User: The target is non-histone chromosomal protein 6, a fungal DNA-binding protein, and the binder is a nanobody.

Target: MPKAAAKSKTTGKVEKRRAKKDPNAPKRGLSAYMFFANEQRENVREENPGVSFGQVGKILGERWKALSDKQRAPYEAKAAADKKRYEDEKQAYNAEADEEESS

Starting nanobody: QVQLQESGGGLVQPGGSLRLSCAASGRTDNAIAASWFRQAPGKEREFVAVAFWPTGSTFYADSVQGRFTVSRDDAKNTVYLQMNSLKPEDTAVYYCAISELPPTGRVRLYWGQGTQVTVSA

Folding the sequences together gives this model.
């Protein structure tokens, strides 16, 4: 079975990696749309009495597409910050893993 | 400030058709969508249809899917609701709404005064 985790290795060493989802691994960052949708979902429901659950999602998607670049900018900033949070946590996580292997 | 005036309501037999119009006046620069809602006697106002300006996408309540079509005429600043295959349960006051998304803040809705649609034999 090929090792999907081999991409993160830098030296040739034993590849005894468990399959996959480590619950302690950092969570990937949210997209700008996800920040927008989380913020606006309740507003869409309040503004559209009787709209179905699936249609709320479609309306959110359309509202996102309707935003100007200026209106999107705060959500892009949140996503960029969350991406940096993820990258920082991932680097620390990998450093801990490397330290465990060396000791 | 956006002002809306619905027209085109009336009495129609089951299976019949009507076209509602919603004429908008005033500034609509931040408008992103036009919607139709309806309120039957003794019931809460409910979503019927929406059309979005930038994409032209439309969505409909399940109860009207395939029978109603929302459209617009930008030159006349007017939104339409074509209602076909009308049923008695479509009887309601129909309201037009315009959704404005200002540079900051929440979506703001502007409402028309409503037009009565009655579907009866």
């Amino acid at each position: 079975m090929p090792k999907a985790a081999a991409k993160s290795k830098t030296t040739g060493k034993v590849e005894k990696r468990r399959a996959k989802k480590d619950p302690n691994a950092p969570k990937r960052g949210l997209s700008a749309y996800m920040f927008f949708a989380n913020e606006q979902r309740e507003n869409v429901r309040e503004e559209n009495p009787g709209v179905s659950f699936g249609q709320v999602g479609k309306i959110l998607g359309e509202r996102w597409k309707a935003l100007s670049d200026k209106q999107r900018a705060p959500y892009e900033a949140k996503a960029a910050a969350d991406k940096k949070r993820y990258e920082d946590e991932k680097q620390a996580y990998n450093a801990e893993a490397d330290e465990e292997e060396s000791s | 400030q956006v002002q809306l005036q619905e027209s085109g309501g009336g009495l129609v037999q089951p299976g019949g058709s009507l076209r509602l119009s919603c004429a908008a006046s005033g500034r609509t620069d931040n408008a992103i969508a036009a919607s139709w809602f309806r309120q039957a006697p003794g019931k809460e106002r409910e979503f019927v249809a929406v059309a979005f300006w930038p994409t032209g996408s439309t969505f409909y309540a399940d109860s009207v899917q395939g029978r109603f079509t929302v459209s617009r005429d930008d030159a006349k600043n007017t939104v339409y609701l074509q209602m076909n295959s009308l049923k008695p349960e479509d009887t309601a006051v129909y309201y037009c709404a315009i959704s404005e998304l200002p540079p900051t803040g929440r979506v703001r809705l502007y409402w028309g005064q409503g037009t009565q649609v009655t579907v009866s034999a």

Where do they meet?

Model: On a mostly helical site. The nanobody's CDR2 sits around target E62, its CDR3 reaches target R63, L67 and Q71, and its framework covers a target loop containing N48, P49 and V51. Numbering is sequential along each chain, with no antibody scheme. All structures and outcomes here are predicted, and none is measured.

User: What does F52L do in CDR2?

Model: It is predicted to diminish binding greatly. Binder F52 rests against target I59 and E62, whereas with leucine the complex cannot be modelled reliably. The smaller side chain may fail to cover what the flat ring covers. The starting design remains the parent, the best so far, on which each variant is built.

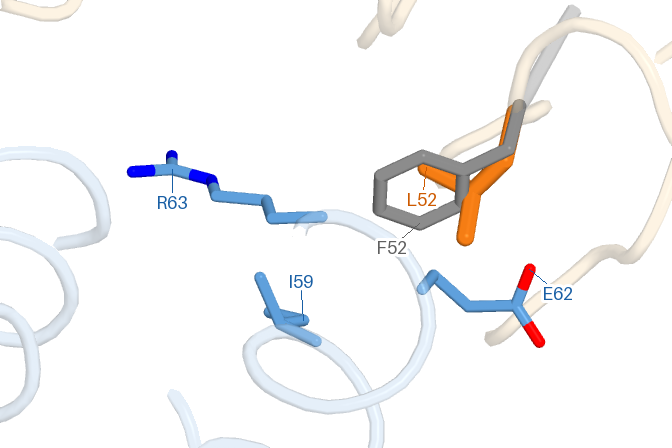
F52L laid onto the parent's pose by target I59, E62 and R63, with the old side chain gray, the new one orange and target residues blue. Each close-up shows one of several predicted models, with close polar atoms joined by dashes; the text counts only contacts that most of the models share.

User: What about P54K in CDR2 with G105V in CDR3?

Model: The pair is superior by the score, and both replacements carry forward. Binder P54 touches target A66, while K54 hydrogen-bonds to the backbone of target K65, though near the like charge of R72. Binder G105 has no steady contact, but valine lies against target L67 and Q71. Added nonpolar contact may help, although this variant cannot separate the two effects.

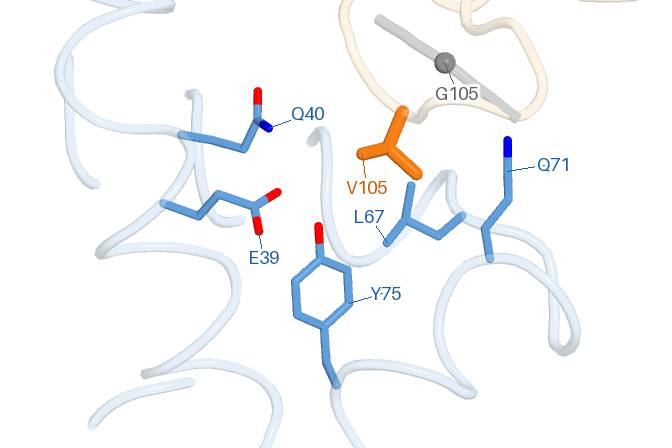
G105V with target E39, Q40, L67, Q71 and Y75, the old binder laid onto the new pose.

User: And F52H?

Model: This variant is predicted to bind far more weakly. Histidine keeps the contact with target E62 but loses I59, and binder K54 loses its hydrogen bond. A smaller, more polar ring probably suits the hydrophobic isoleucine poorly.

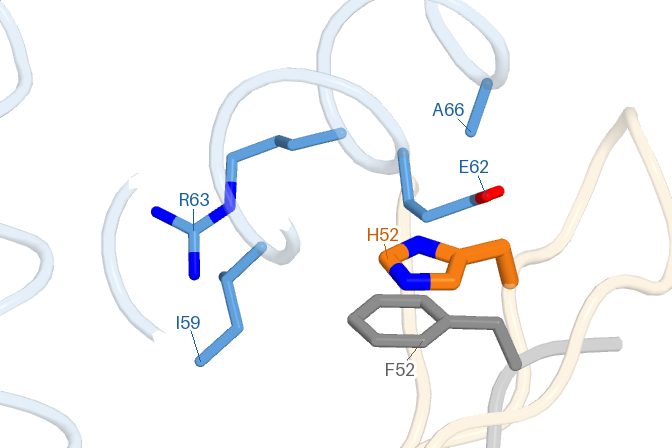
F52H with target I59, E62, R63 and A66.

User: How does S57K in CDR2 fare?

Model: It is far inferior by the score. Serine hydrogen-bonds to target E62, while lysine only leans on it and brings a positive charge near target K65. The lost bond and uncompensated repulsion are plausible causes.

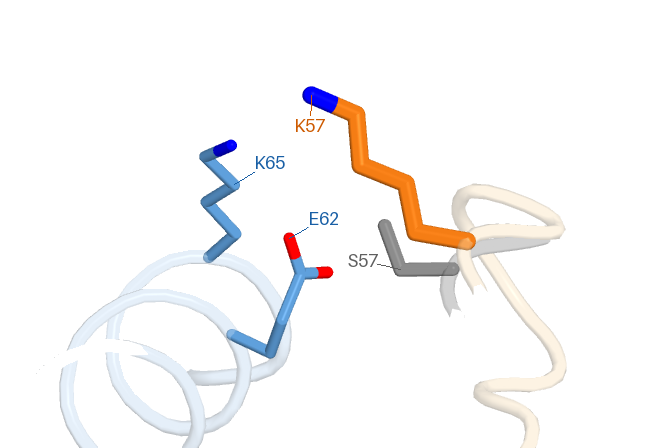
S57K with target E62 and K65.

User: Suppose F52H comes with L101S in CDR3?

Model: Together they are predicted to diminish binding sharply. In the parent, F52 contacts target I59 and E62, and binder L101 contacts target A66 and L67. The variant has no dependable placement, perhaps because two hydrophobic side chains become polar, though F52H is already very costly alone.

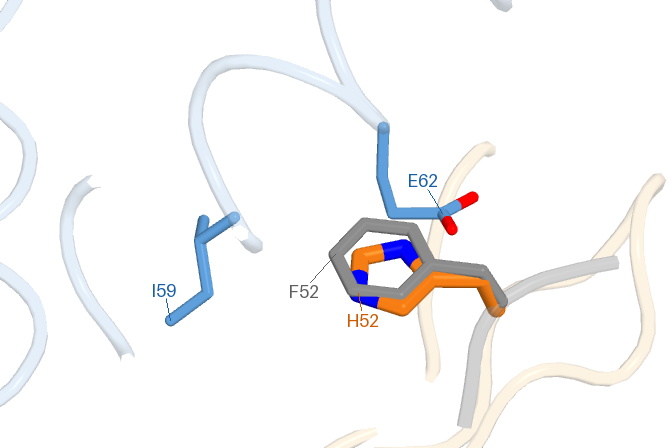
F52H with target I59 and E62, the variant laid onto the parent's pose.

User: What happens with P102L in CDR3?

Model: It is predicted to boost binding, so it joins the parent. Both residues hydrogen-bond to target Q71 through their backbone, and the contacts do not explain the gain. Removing proline's constraint might let the loop settle more comfortably.

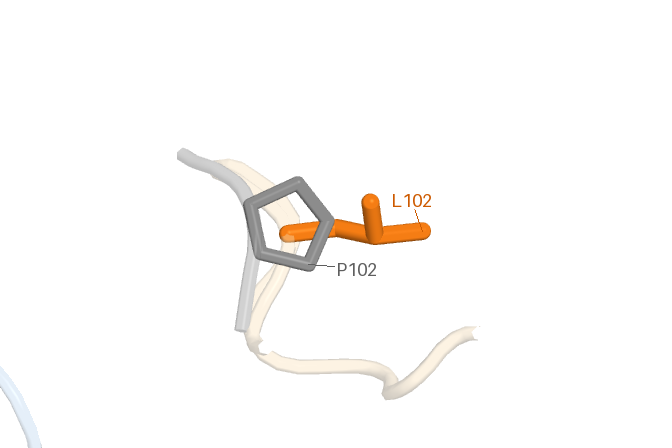
P102L, with no target residue close enough to draw.

User: And K54G in CDR2?

Model: Predicted binding is about unchanged, and the parent keeps lysine. Glycine gives up the bond to the target K65 backbone but also removes the charge near target R72, so the effects may cancel. This hints that G105V matters more in the earlier pair.

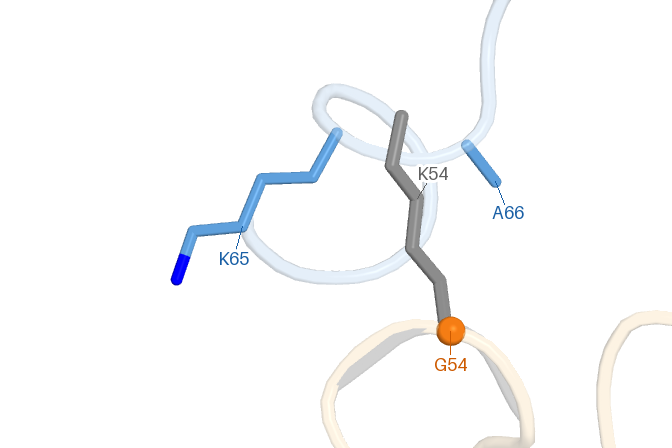
K54G with target K65 and A66.

User: What does S57R do?

Model: It is level with the parent by the score, so serine stays. Arginine trades serine's hydrogen bond for a salt bridge to target E62. Like lysine, it sits near target K65, but the bridge, which lysine lacks, may offset the repulsion.

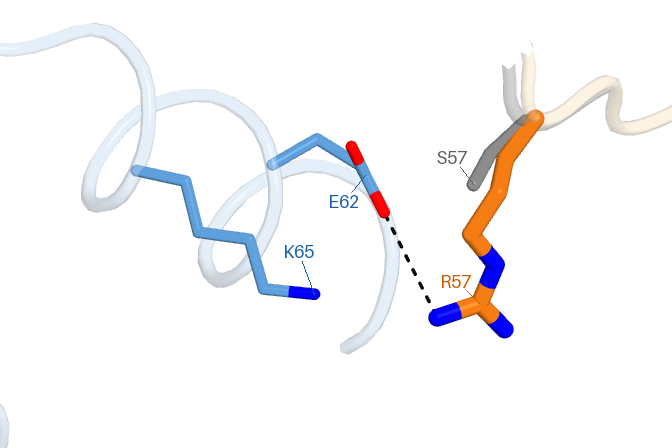
S57R with target E62 and K65.

User: How about F59H in CDR2 with L101T?

Model: That combination is predicted to bind more weakly. Binder F59 lies against target K58 and E62, and histidine keeps only K58. Binder L101, which in this parent contacts target R63 and L67, becomes a threonine that just grazes L67 and Q71. Either loss of packing could be responsible.

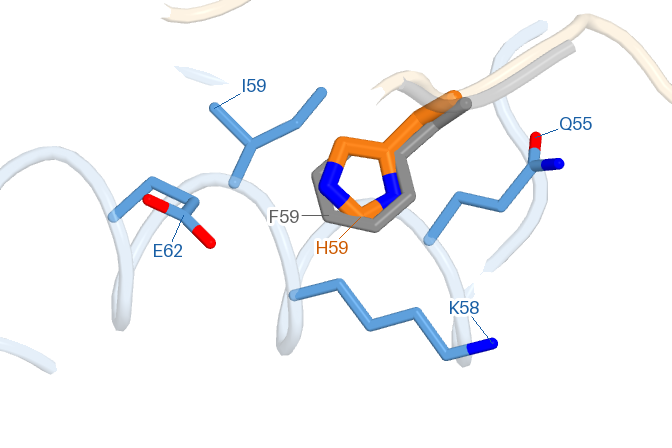
F59H with target Q55, K58, I59 and E62.

User: And L102P with L109Y, both in CDR3?

Model: By the score there is little difference, and neither is kept. The restored proline retains the backbone bond to target Q71. Binder L109 only brushes target E47, whereas tyrosine rests on it and hydrogen-bonds to target R63. That might offset the return of proline, but tyrosine is not seen alone.

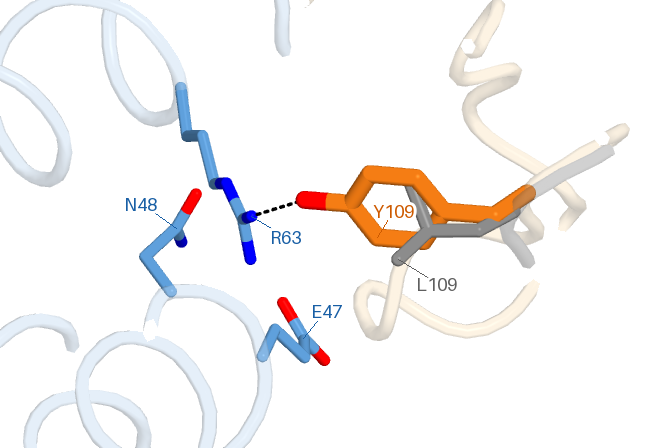
L109Y with target E47, N48 and R63.

User: What about L102Q?

Model: It is predicted to bind about as tightly as the parent, which keeps leucine. The backbone bond to target Q71 persists, suggesting that this position needs no hydrophobic side chain.

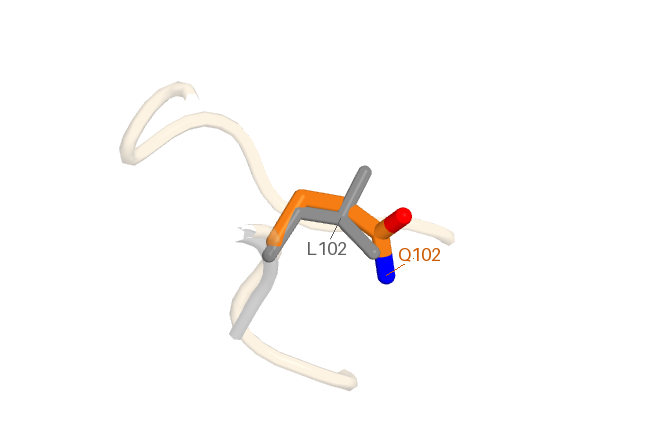
L102Q, with no target residue within drawing distance.

User: How does L101V compare?

Model: The two are comparable by the score, and leucine stays. Valine skims target L67 and Q71, where leucine sits firmly against R63 and L67. Looser contact seems tolerable here, at least with a nonpolar side chain.

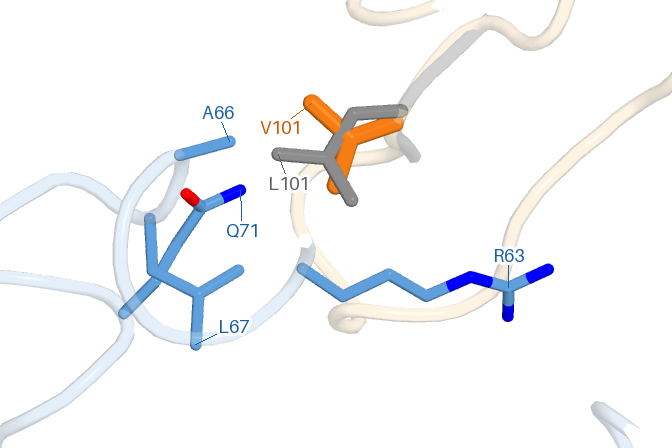
L101V with target R63, A66, L67 and Q71.

User: And R106K in CDR3?

Model: Predicted binding hardly moves, so the parent stands. Arginine touches and hydrogen-bonds to target N43, while lysine finds no lasting partner. That contact apparently contributes little overall.

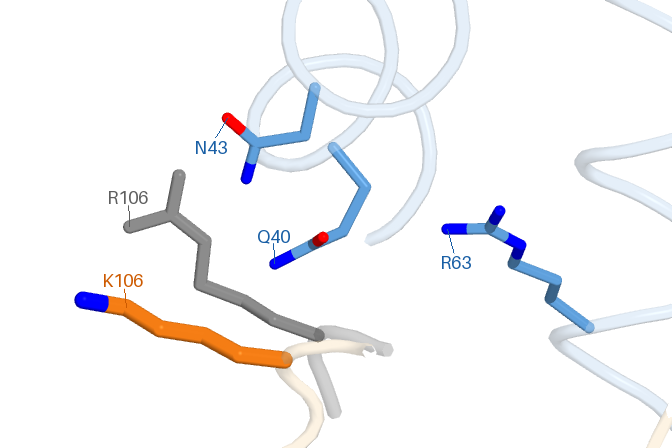
R106K with target Q40, N43 and R63.

User: What does the neighbouring replacement V107Q do?

Model: It is inferior by the score. Valine nestles against target E47 and R63, and glutamine keeps both contacts while adding hydrogen bonds to each. The contacts therefore do not explain the decline. Possibly the new bonds fail to repay the cost of stripping water from the amide.

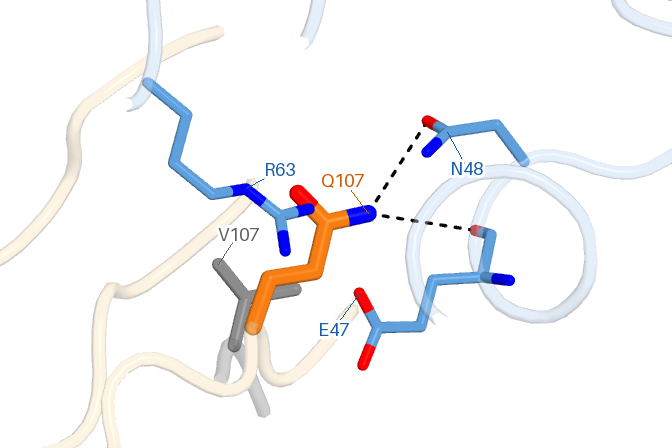
V107Q with target E47, N48 and R63.

User: How about T104S in CDR3?

Model: It is essentially neutral by the score and is not retained. Both residues only brush target Q40, so threonine's extra methyl group probably has little to do.

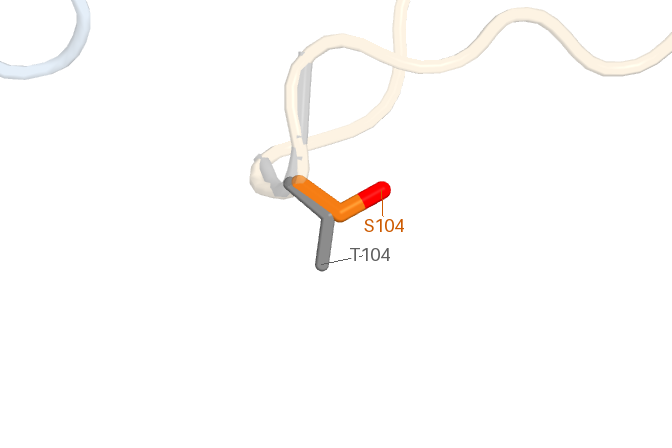
T104S, with no target residue near enough to draw.

User: And R106N?

Model: This variant is predicted to bind more tightly and becomes the parent. Arginine's contact with target N43 gives way to a hydrogen bond from asparagine to target Q40. Binder L101 regains target A66, while binder V105 loses touch with Q40. Since lysine brings no gain, a short neutral amide may fit here better than a long cation.

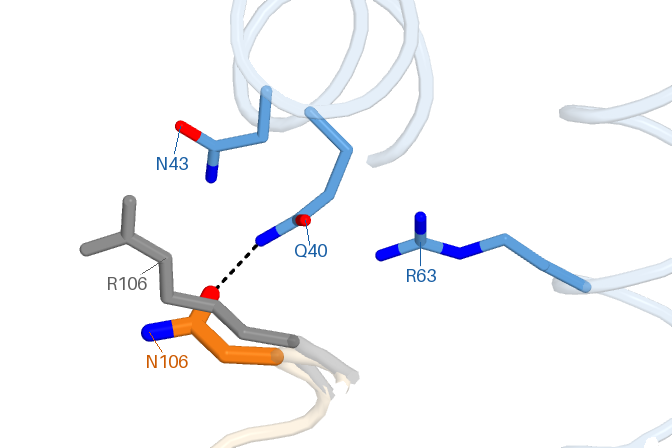
R106N with target Q40, N43 and R63.

User: What about F52Y with L101S?

Model: The pair is predicted to diminish binding greatly. Tyrosine keeps target E62 but loses I59, as histidine does. Serine exchanges leucine's contacts with target A66 and L67 for a hydrogen bond to Q71. Lost hydrophobic packing is a likely cause, though neither replacement is isolated.

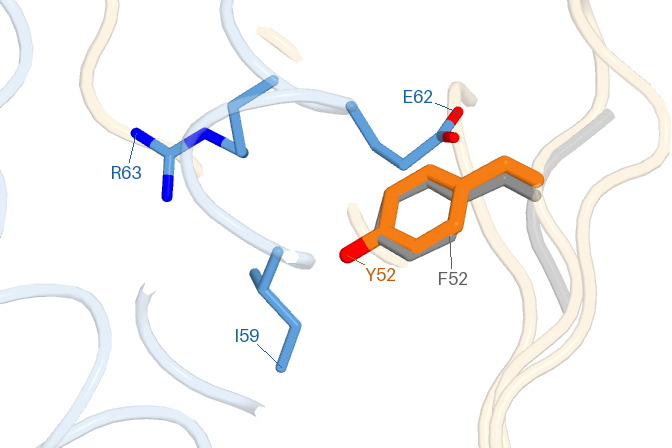
F52Y with target I59, E62 and R63.

User: Which design is best overall?

Model: The one carrying P54K, P102L, G105V and R106N. It is far superior to the start by the score, and its interface is predicted with confidence.

Its sequence: QVQLQESGGGLVQPGGSLRLSCAASGRTDNAIAASWFRQAPGKEREFVAVAFWKTGSTFYADSVQGRFTVSRDDAKNTVYLQMNSLKPEDTAVYYCAISELLPTVNVRLYWGQGTQVTVSA

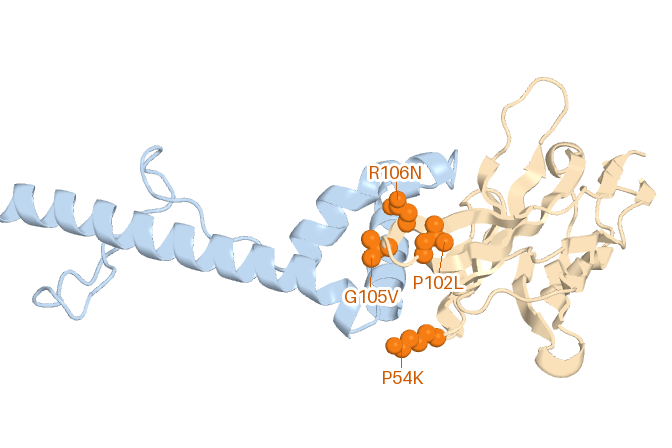
The final complex, target pale blue and binder pale orange, with side chains that differ from the start as orange spheres.

User: What does this target want from a binder?

Model: The predictions favor nonpolar contacts bordered by short hydrogen-bonding side chains. In CDR2, that means phenylalanine at 52 against target I59 and E62, probably another at binder position 59, and the hydroxyls of binder T55 and S57 bonding to E62. Framework F37 and F47 cover the target loop, though no variant probes them.

In CDR3, they favor leucine or valine at 101 and probably valine at 105, both near target L67, along with valine at 107 against target R63 and asparagine at 106 for target Q40. Binder position 102 bonds through its backbone and accepts leucine or glutamine, while positions 54 and 104 tolerate smaller residues.

They disfavor replacing binder F52, placing glutamine at 107, and putting a positive charge at 57 near target K65 without a compensating salt bridge. Polar residues at binder position 101 also warrant caution, although they appear only alongside other replacements.